The target is the protein component of ribonuclease P from Gammaproteobacteria.

Target sequence: MNYRFTRAQRLLTPADYSRTFDHPFRSSDRYFTVLAKAQAEKGQGRLGLAIAKKQLKKAHDRNLVKRIVRESFRLQQEKLTGFDIVVLVKGNVSLDNRQLLHQSLKQHWERIEKL

Starting nanobody, numbered sequentially like the target and not by an antibody scheme: QVQLVESGGGLVQPGGSLRLSCAASGSSGVLYDVGWYRQAPGKQRELVAHISIRGRTDYADSVKGRFTISRDNAKNTVYLQMNSLKPEDTAVYYCNEAVVSYDSNGRYYRYEYESWGQGTQVTVSS

In silico complex, binder last:
Amino acid sequence: MNYRFTRAQRLLTPADYSRTFDHPFRSSDRYFTVLAKAQAEKGQGRLGLAIAKKQLKKAHDRNLVKRIVRESFRLQQEKLTGFDIVVLVKGNVSLDNRQLLHQSLKQHWERIEKL
Amino acid sequence: QVQLVESGGGLVQPGGSLRLSCAASGSSGVLYDVGWYRQAPGKQRELVAHISIRGRTDYADSVKGRFTISRDNAKNTVYLQMNSLKPEDTAVYYCNEAVVSYDSNGRYYRYEYESWGQGTQVTVSS
Repeated sequence: MNYRFTRAQRLLTPADYSRTFDHPFRSSDRYFTVLAKAQAEKGQGRLGLAIAKKQLKKAHDRNLVKRIVRESFRLQQEKLTGFDIVVLVKGNVSLDNRQLLHQSLKQHWERIEKL
Repeated sequence: QVQLVESGGGLVQPGGSLRLSCAASGSSGVLYDVGWYRQAPGKQRELVAHISIRGRTDYADSVKGRFTISRDNAKNTVYLQMNSLKPEDTAVYYCNEAVVSYDSNGRYYRYEYESWGQGTQVTVSS
């Protein structure tokens, strides 16, 4: 199956982010905080990323983490329908073992699925 | 922070129907997991129906097939449709919300409000 990550699946506006930050479901671990807000009208899941320079100073590293998160979201998108999601990166994220980041994200997605 | 208000109760004959509403006030947005409970005089409060944020439902055996819980996320409201009402359904009905989270250690928390609203009286009598 060809899983695409399209422009319609991205949180685009400050209002989209603000709505998601207002009383969301929160799932944290050592690498990420994942916020999820149920959509008023159920549609495909949407993803926003919040990666502060103070957490990852190198632009290359921020871009790599963005790709990892987007890839994980794309592969699990059927589990995430009906939600707007923001992923926050913690300073403990390590790019040396990308499999741990994928495992972390998969667990967060499963927690959203079980809601 | 979030205030839940129950409404829609009343006096009805056996076999009749009522629709209860549980509405949130304040800035919370979409309600999370919501349960409808009832308490008859001299009895403990019991869970009647539950709906998750994704819409999964569960019912007490005594009301299965007669009651339907539903939600309208746009209106931030949860409903309890009560059909084929019986005298034993007479009680004050309350709703309550549970919020869940996972902390940085992966620990699961389910957080329910400690205080209950005034509820809405349902009386089923001929």

Every structure and outcome here is a computer's prediction of the interface, and none is a laboratory measurement.

## Mutant 1

What does Y32I in the binder's CDR1 do?

Prediction: The modelled interaction gets much weaker, so the starting design remains the reference. Y32 rests against target P24 and F25 and hydrogen-bonds to the F25 backbone. The mutant has no reliable placement, plausibly because isoleucine offers neither a ring nor a side-chain hydrogen bond.

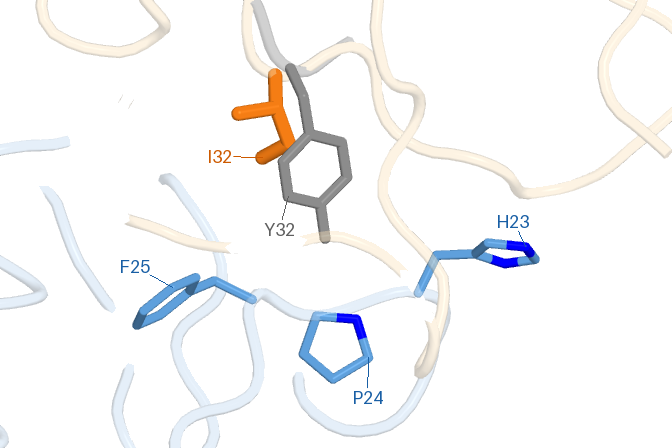
Y32I overlaid on the reference pose near target H23, P24 and F25, with the old side chain gray, the new one orange and target residues blue. Here and below, any dashes link polar atoms that lie close in one sampled model; a bond that most other predictions lack is treated as absent in the text.

## Mutant 2

How does V100Y in CDR3 fare?

Prediction: Predicted affinity decreases sharply, and the swap is dropped. V100 sits against target F25, while the tyrosine version finds no dependable binding position. The space may be too tight for a ring.

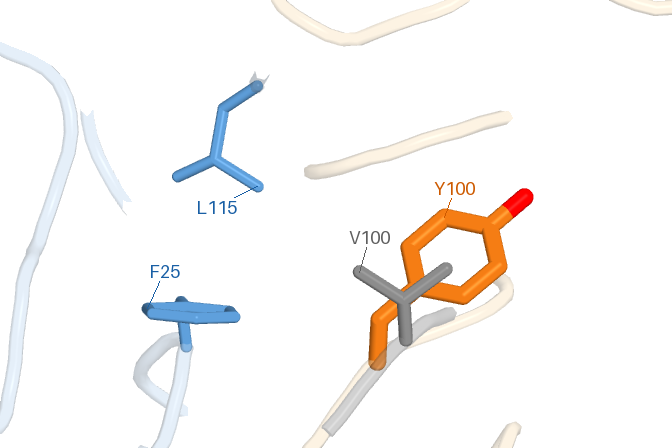
V100Y beside target F25 and L115.

## Mutant 3

What follows from S104L in CDR3?

Prediction: This swap is expected to hurt badly and is discarded. The serine hydrogen-bonds to target K90, which leucine's bulkier, nonpolar side chain cannot do. That may be why the complex becomes uncertain.

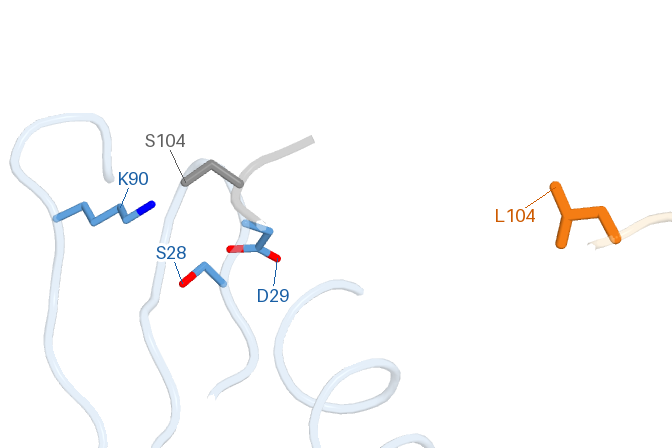
S104L on the reference pose, near target S28, D29 and K90.

## Mutant 4

What about G106S, also in CDR3?

Prediction: A large decrease in predicted affinity rules it out. G106 only grazes target R111, so contacts hardly explain why the mutant lacks a convincing pose. Perhaps the loop needs glycine's backbone freedom.

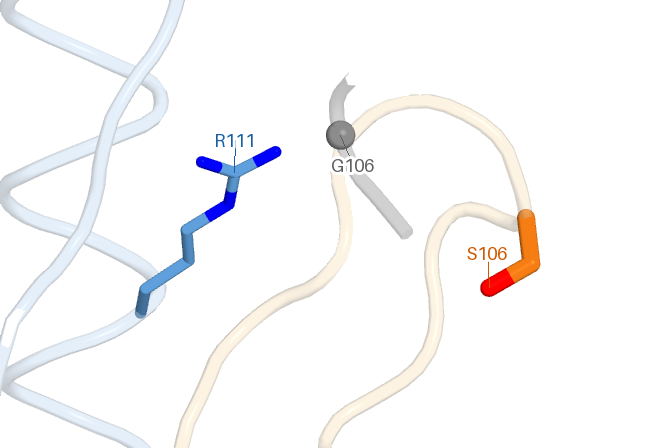
G106S on the reference pose, near target R111.

## Mutant 5

What happens with V30S in CDR1?

Prediction: Predicted affinity increases, and this mutant becomes the reference. Valine packs against target A38, whereas serine just brushes H23, K37 and A38. Binder R54 also ends up near the similarly charged target K42. Neither change explains the gain, though a small polar residue may suit the loop better.

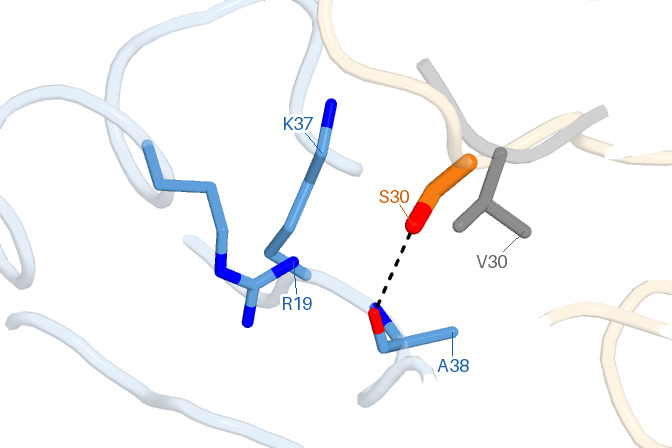
V30S beside target R19, K37 and A38.

## Mutant 6

How does V100A in CDR3 compare?

Prediction: The modelled interaction gets weaker, so valine stays. Alanine merely skims target F25, R26 and L115. Binder Y32 gains packing with target K37 and A38, and binder S101 bonds to the target R26 backbone, but binder R54 and R56 lose backbone hydrogen bonds to target I112 and L115, respectively. Taken with V100Y, this suggests that a medium-sized side chain fits best.

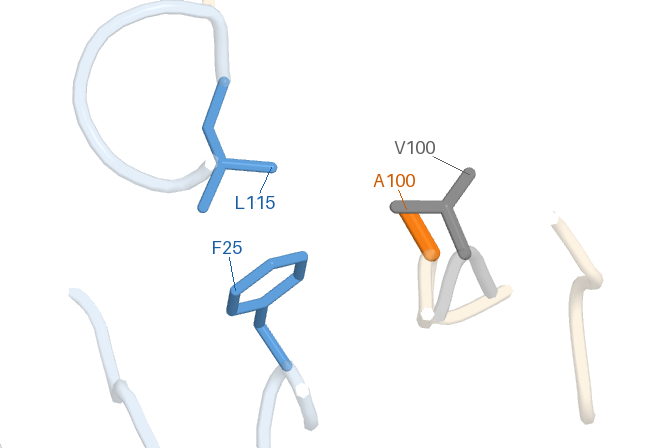
V100A beside target F25 and L115.

## Mutant 7

What comes of S28G+Y102W+D103E+S104Y, spanning CDR1 and CDR3?

Prediction: The set is expected to hurt greatly and is rejected. In the reference, binder S28 contacts target D22, D103 grazes target S28, and S104 bonds to target K90. Binder Y102 packs against target F25, S27 and R111 and pairs its backbone with target R26 and S28. The mutant cannot be placed reliably, and no single swap can be blamed.

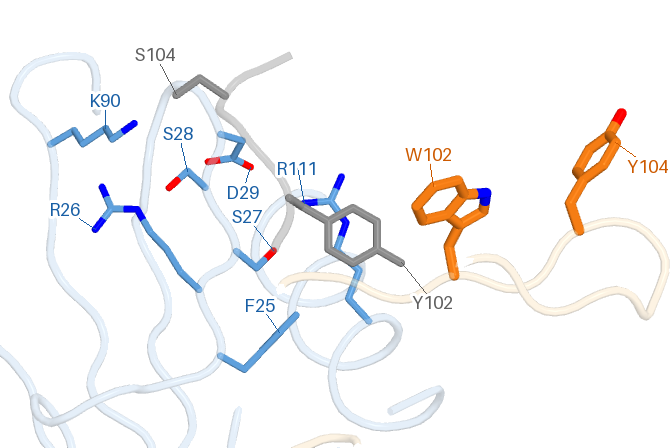
Y102W and S104Y on the reference pose, near target F25, R26, S27, S28, D29, K90 and R111.

## Mutant 8

What about S28I+S30N+I53T+R54Y in CDR1 and CDR2?

Prediction: Predicted affinity decreases steeply, leaving the reference unchanged. Binder I53 lies against target A38, F83 and L115, and R54 hydrogen-bonds to the backbone of target K79, T81, I112 and E113. Tyrosine cannot match arginine's several hydrogen-bond donors, a possible reason no clear pose emerges, though the other swaps may contribute.

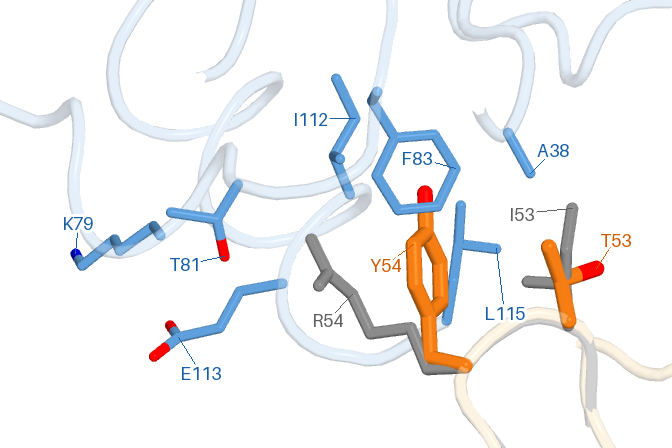
R54Y and I53T on the reference pose, near target A38, K79, T81, F83, I112, E113 and L115.

## Mutant 9

What does S104D do in CDR3?

Prediction: The modelled interaction becomes far weaker, and serine stays. Aspartate could in principle turn the hydrogen bond with target K90 into a salt bridge, yet no trustworthy complex results. Since leucine also fares badly, serine's small size and hydroxyl may matter more than charge pairing.

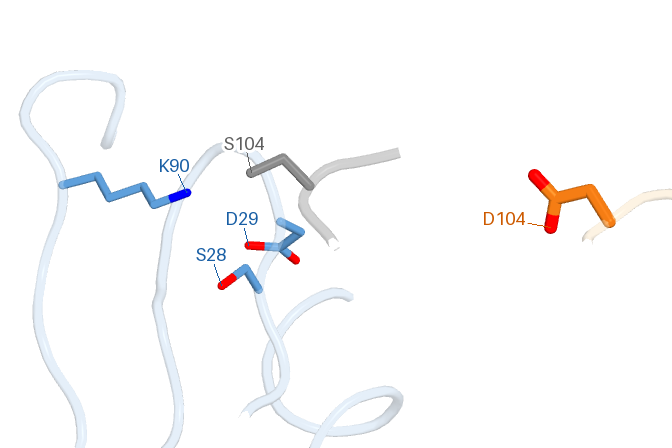
S104D on the reference pose, near target S28, D29 and K90.

## Mutant 10

How does G29S+Y32W+I53V+V99R, across all three CDRs, fare?

Prediction: The combination is expected to help and becomes the reference. Binder Y32 packs on target H23, P24 and F25, with hydrogen bonds to the backbone of the last two. W32 bonds to the H23 backbone instead, keeps P24 and F25, and reaches K37 and F83. Binder V53 retains only target L115, and binder R54 is no longer close to target K42. Binder position 29 still has no lasting contact, and 99 still grazes target H23. The larger ring may be covering F83 in place of I53, but no swap can be credited alone.

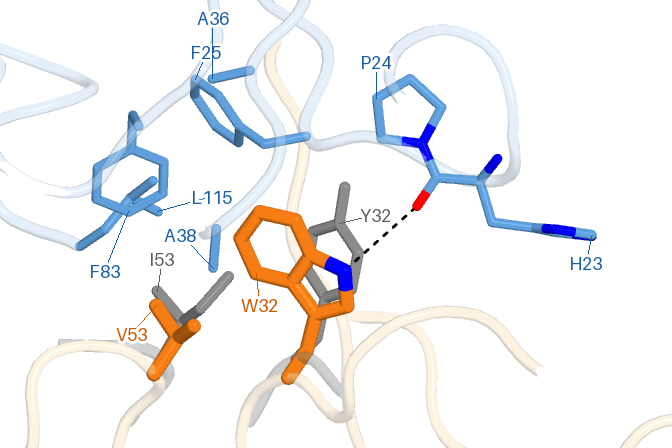
Y32W and I53V beside target H23, P24, F25, A36, A38, F83 and L115.

## Mutant 11

What follows from V53I+R54F+R99Y+Y102D in CDR2 and CDR3?

Prediction: The modelled interaction gets much weaker, and none of these is kept. Phenylalanine cannot make binder R54's side-chain hydrogen bonds, and aspartate removes the binder Y102 ring from target F25, S27 and R111. Either might account for the unresolved pose.

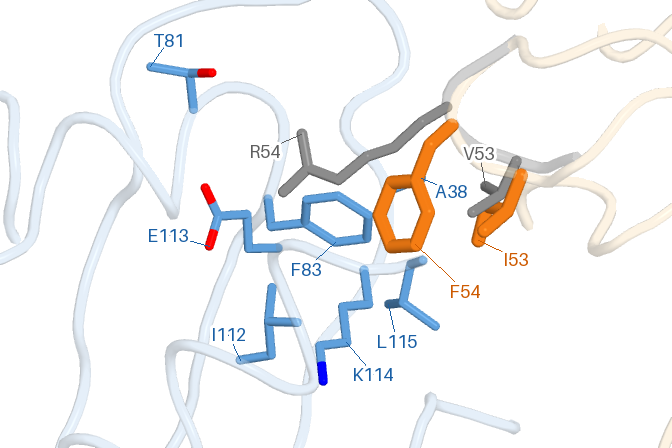
R54F and V53I on the reference pose, near target A38, T81, F83, I112, E113, K114 and L115.

## Mutant 12

What happens with S101Y in CDR3?

Prediction: Predicted affinity decreases heavily, so the swap is set aside. Serine sits against target R26, and with tyrosine the binder has no settled position. A ring may crowd the neighbouring backbone pairing of binder Y102.

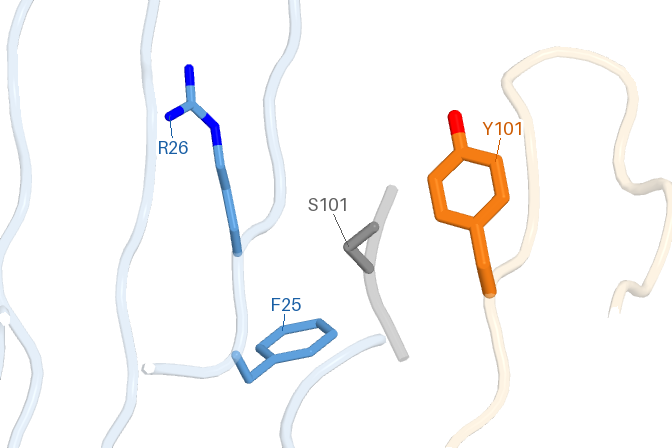
S101Y on the reference pose, near target F25 and R26.

## Mutant 13

What about S29A+S30K+R54T+S104T, spread over the three CDRs?

Prediction: These swaps are expected to hurt severely and are dropped. The binding position is unclear. Threonine is probably too short to replace binder R54's backbone contacts, and binder K30 could repel target K37, which S30 grazes. The effects cannot be separated.

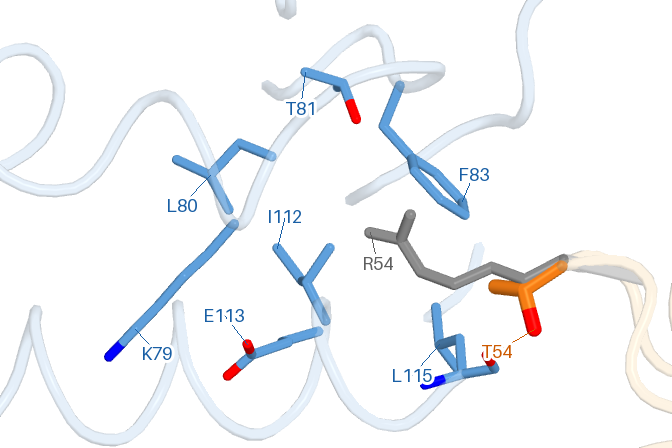
R54T on the reference pose, near target K79, L80, T81, F83, I112, E113 and L115.

## Mutant 14

How does W32I in CDR1 compare?

Prediction: The modelled interaction is far weaker, and tryptophan stays. W32 spans target P24, F25, K37 and F83 and bonds to the H23 backbone. Isoleucine again leaves the complex ill-defined, suggesting that hydrophobicity alone is not enough here.

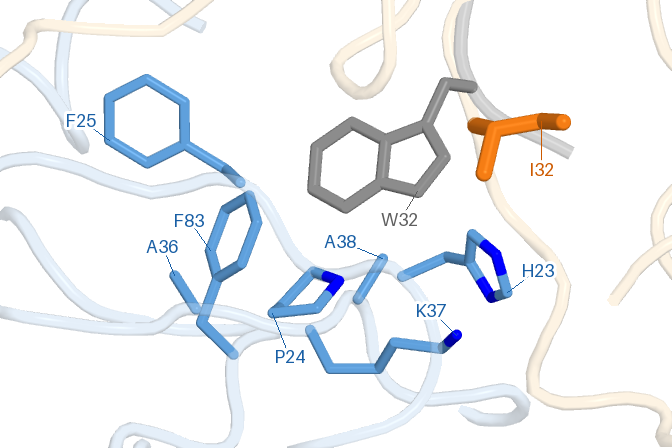
W32I beside target H23, P24, F25, A36, K37, A38 and F83.

## Mutant 15

What comes of W32Q+S101N+S104D+R110E in CDR1 and CDR3?

Prediction: Predicted affinity decreases greatly, and the reference stands. No credible pose appears. Glutamine can hydrogen-bond but lacks the broad face of binder W32. Still, the set includes S104D, which is damaging alone in an earlier reference, so the other swaps are hard to judge.

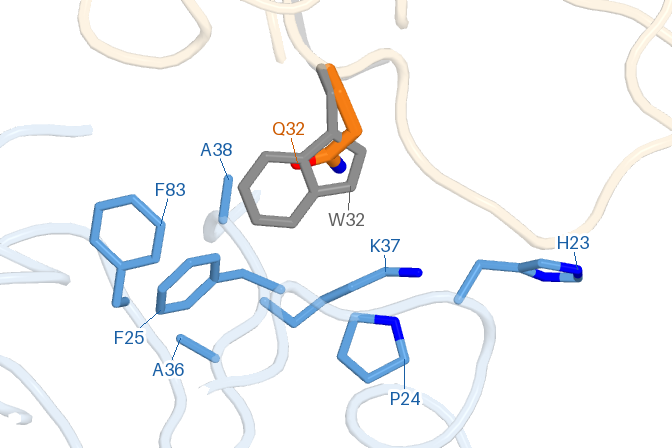
W32Q on the reference pose, near target H23, P24, F25, A36, K37, A38 and F83.

## Mutant 16

What does S29I+R99K+Y102K+S104T do in CDR1 and CDR3?

Prediction: It is expected to hurt a great deal and is discarded. Binder positions 29 and 99 have little or no contact to lose, but K102 puts a positive charge where a ring meets target F25 and R111. Repulsion and lost packing could explain the uncertain placement, as could the change at the binder serine that bonds to target K90.

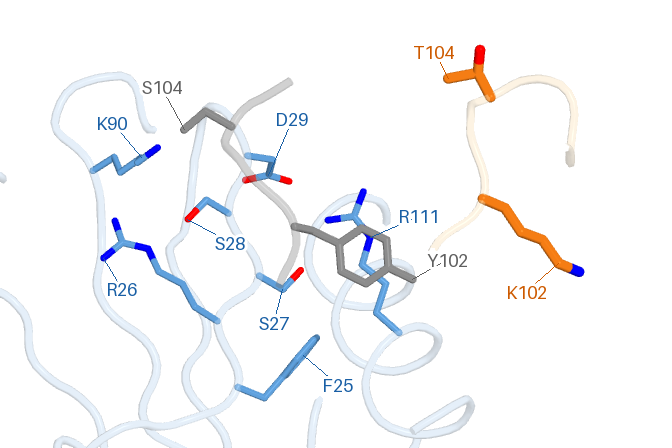
Y102K and S104T on the reference pose, near target F25, R26, S27, S28, D29, K90 and R111.

## Mutant 17

How does Y109R in CDR3 fare?

Prediction: The modelled interaction gets stronger, making this mutant the reference. Neither tyrosine nor arginine touches the target consistently, so contacts do not explain the gain.

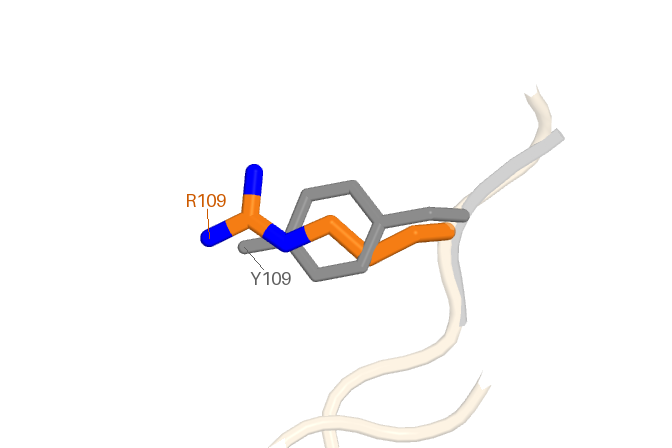
Y109R, with no target residue close enough to be drawn.

## Mutant 18

What follows from S28G+W32V+S52T+R99K, across all three CDRs?

Prediction: Predicted affinity decreases sharply, and the set is rejected. Binder V32 holds none of tryptophan's contacts steadily, and K99 no longer grazes target H23. Binder positions 28 and 52 still just brush target D22 and L115, respectively. Binder R54 loses its packing on target E113, as does framework N73 on target A40. The missing ring is a likely cause, though it is not isolated here.

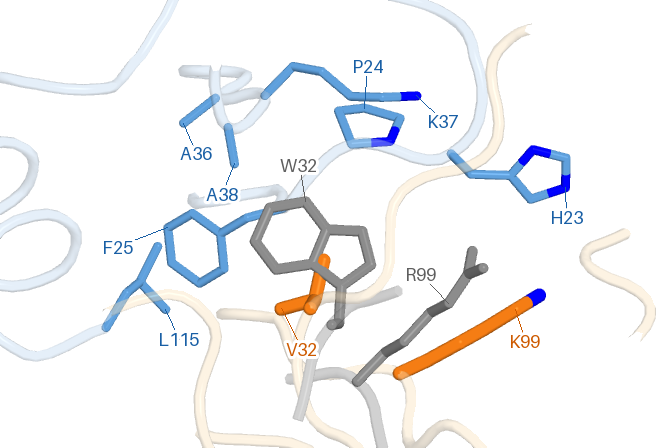
W32V and R99K beside target H23, P24, F25, A36, K37, A38 and L115.

## What this target wants

The best design is mutant 17, which carries G29S+V30S+Y32W+I53V+V99R+Y109R. Its predicted affinity is much higher than the starting design's, with moderate confidence in the modelled interface.

Final sequence: QVQLVESGGGLVQPGGSLRLSCAASGSSSSLWDVGWYRQAPGKQRELVAHISVRGRTDYADSVKGRFTISRDNAKNTVYLQMNSLKPEDTAVYYCNEARVSYDSNGRYRRYEYESWGQGTQVTVSS

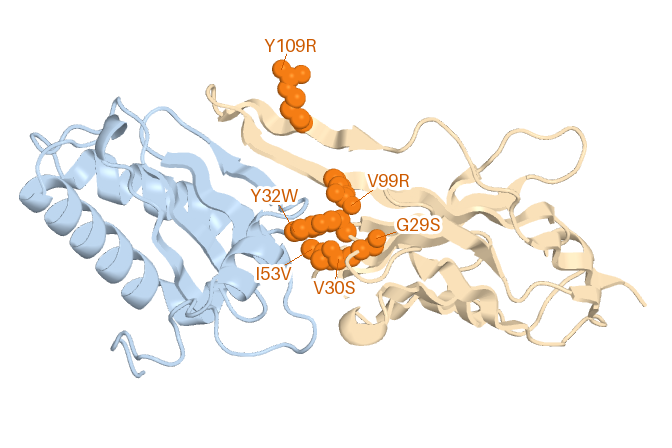
The final complex, with the target pale blue, the binder pale orange and side chains that differ from the start as orange spheres.

The predictions favor a large aromatic at binder position 32, covering target P24, F25, K37 and F83 while hydrogen-bonding to nearby backbone. In CDR2, they favor arginine at 54, bonding to the backbone of target K79, T81, I112 and E113. Binder V53 and R56, both at target L115, and N73, at target A40, add contacts. In CDR3, medium-sized V100 and aromatic Y102 meet target F25, and Y102 pairs its backbone with target R26 and S28. Binder R54 and Y102 are only ever swapped alongside other residues, so their case rests largely on contacts.

The predictions also favor serine at binder positions 30, 101 and 104, glycine at 106 and, for no evident reason, arginine at 109. They argue against losing the ring at 32, either shrinking or enlarging 100, adding bulk at 101, and placing leucine or aspartate at 104.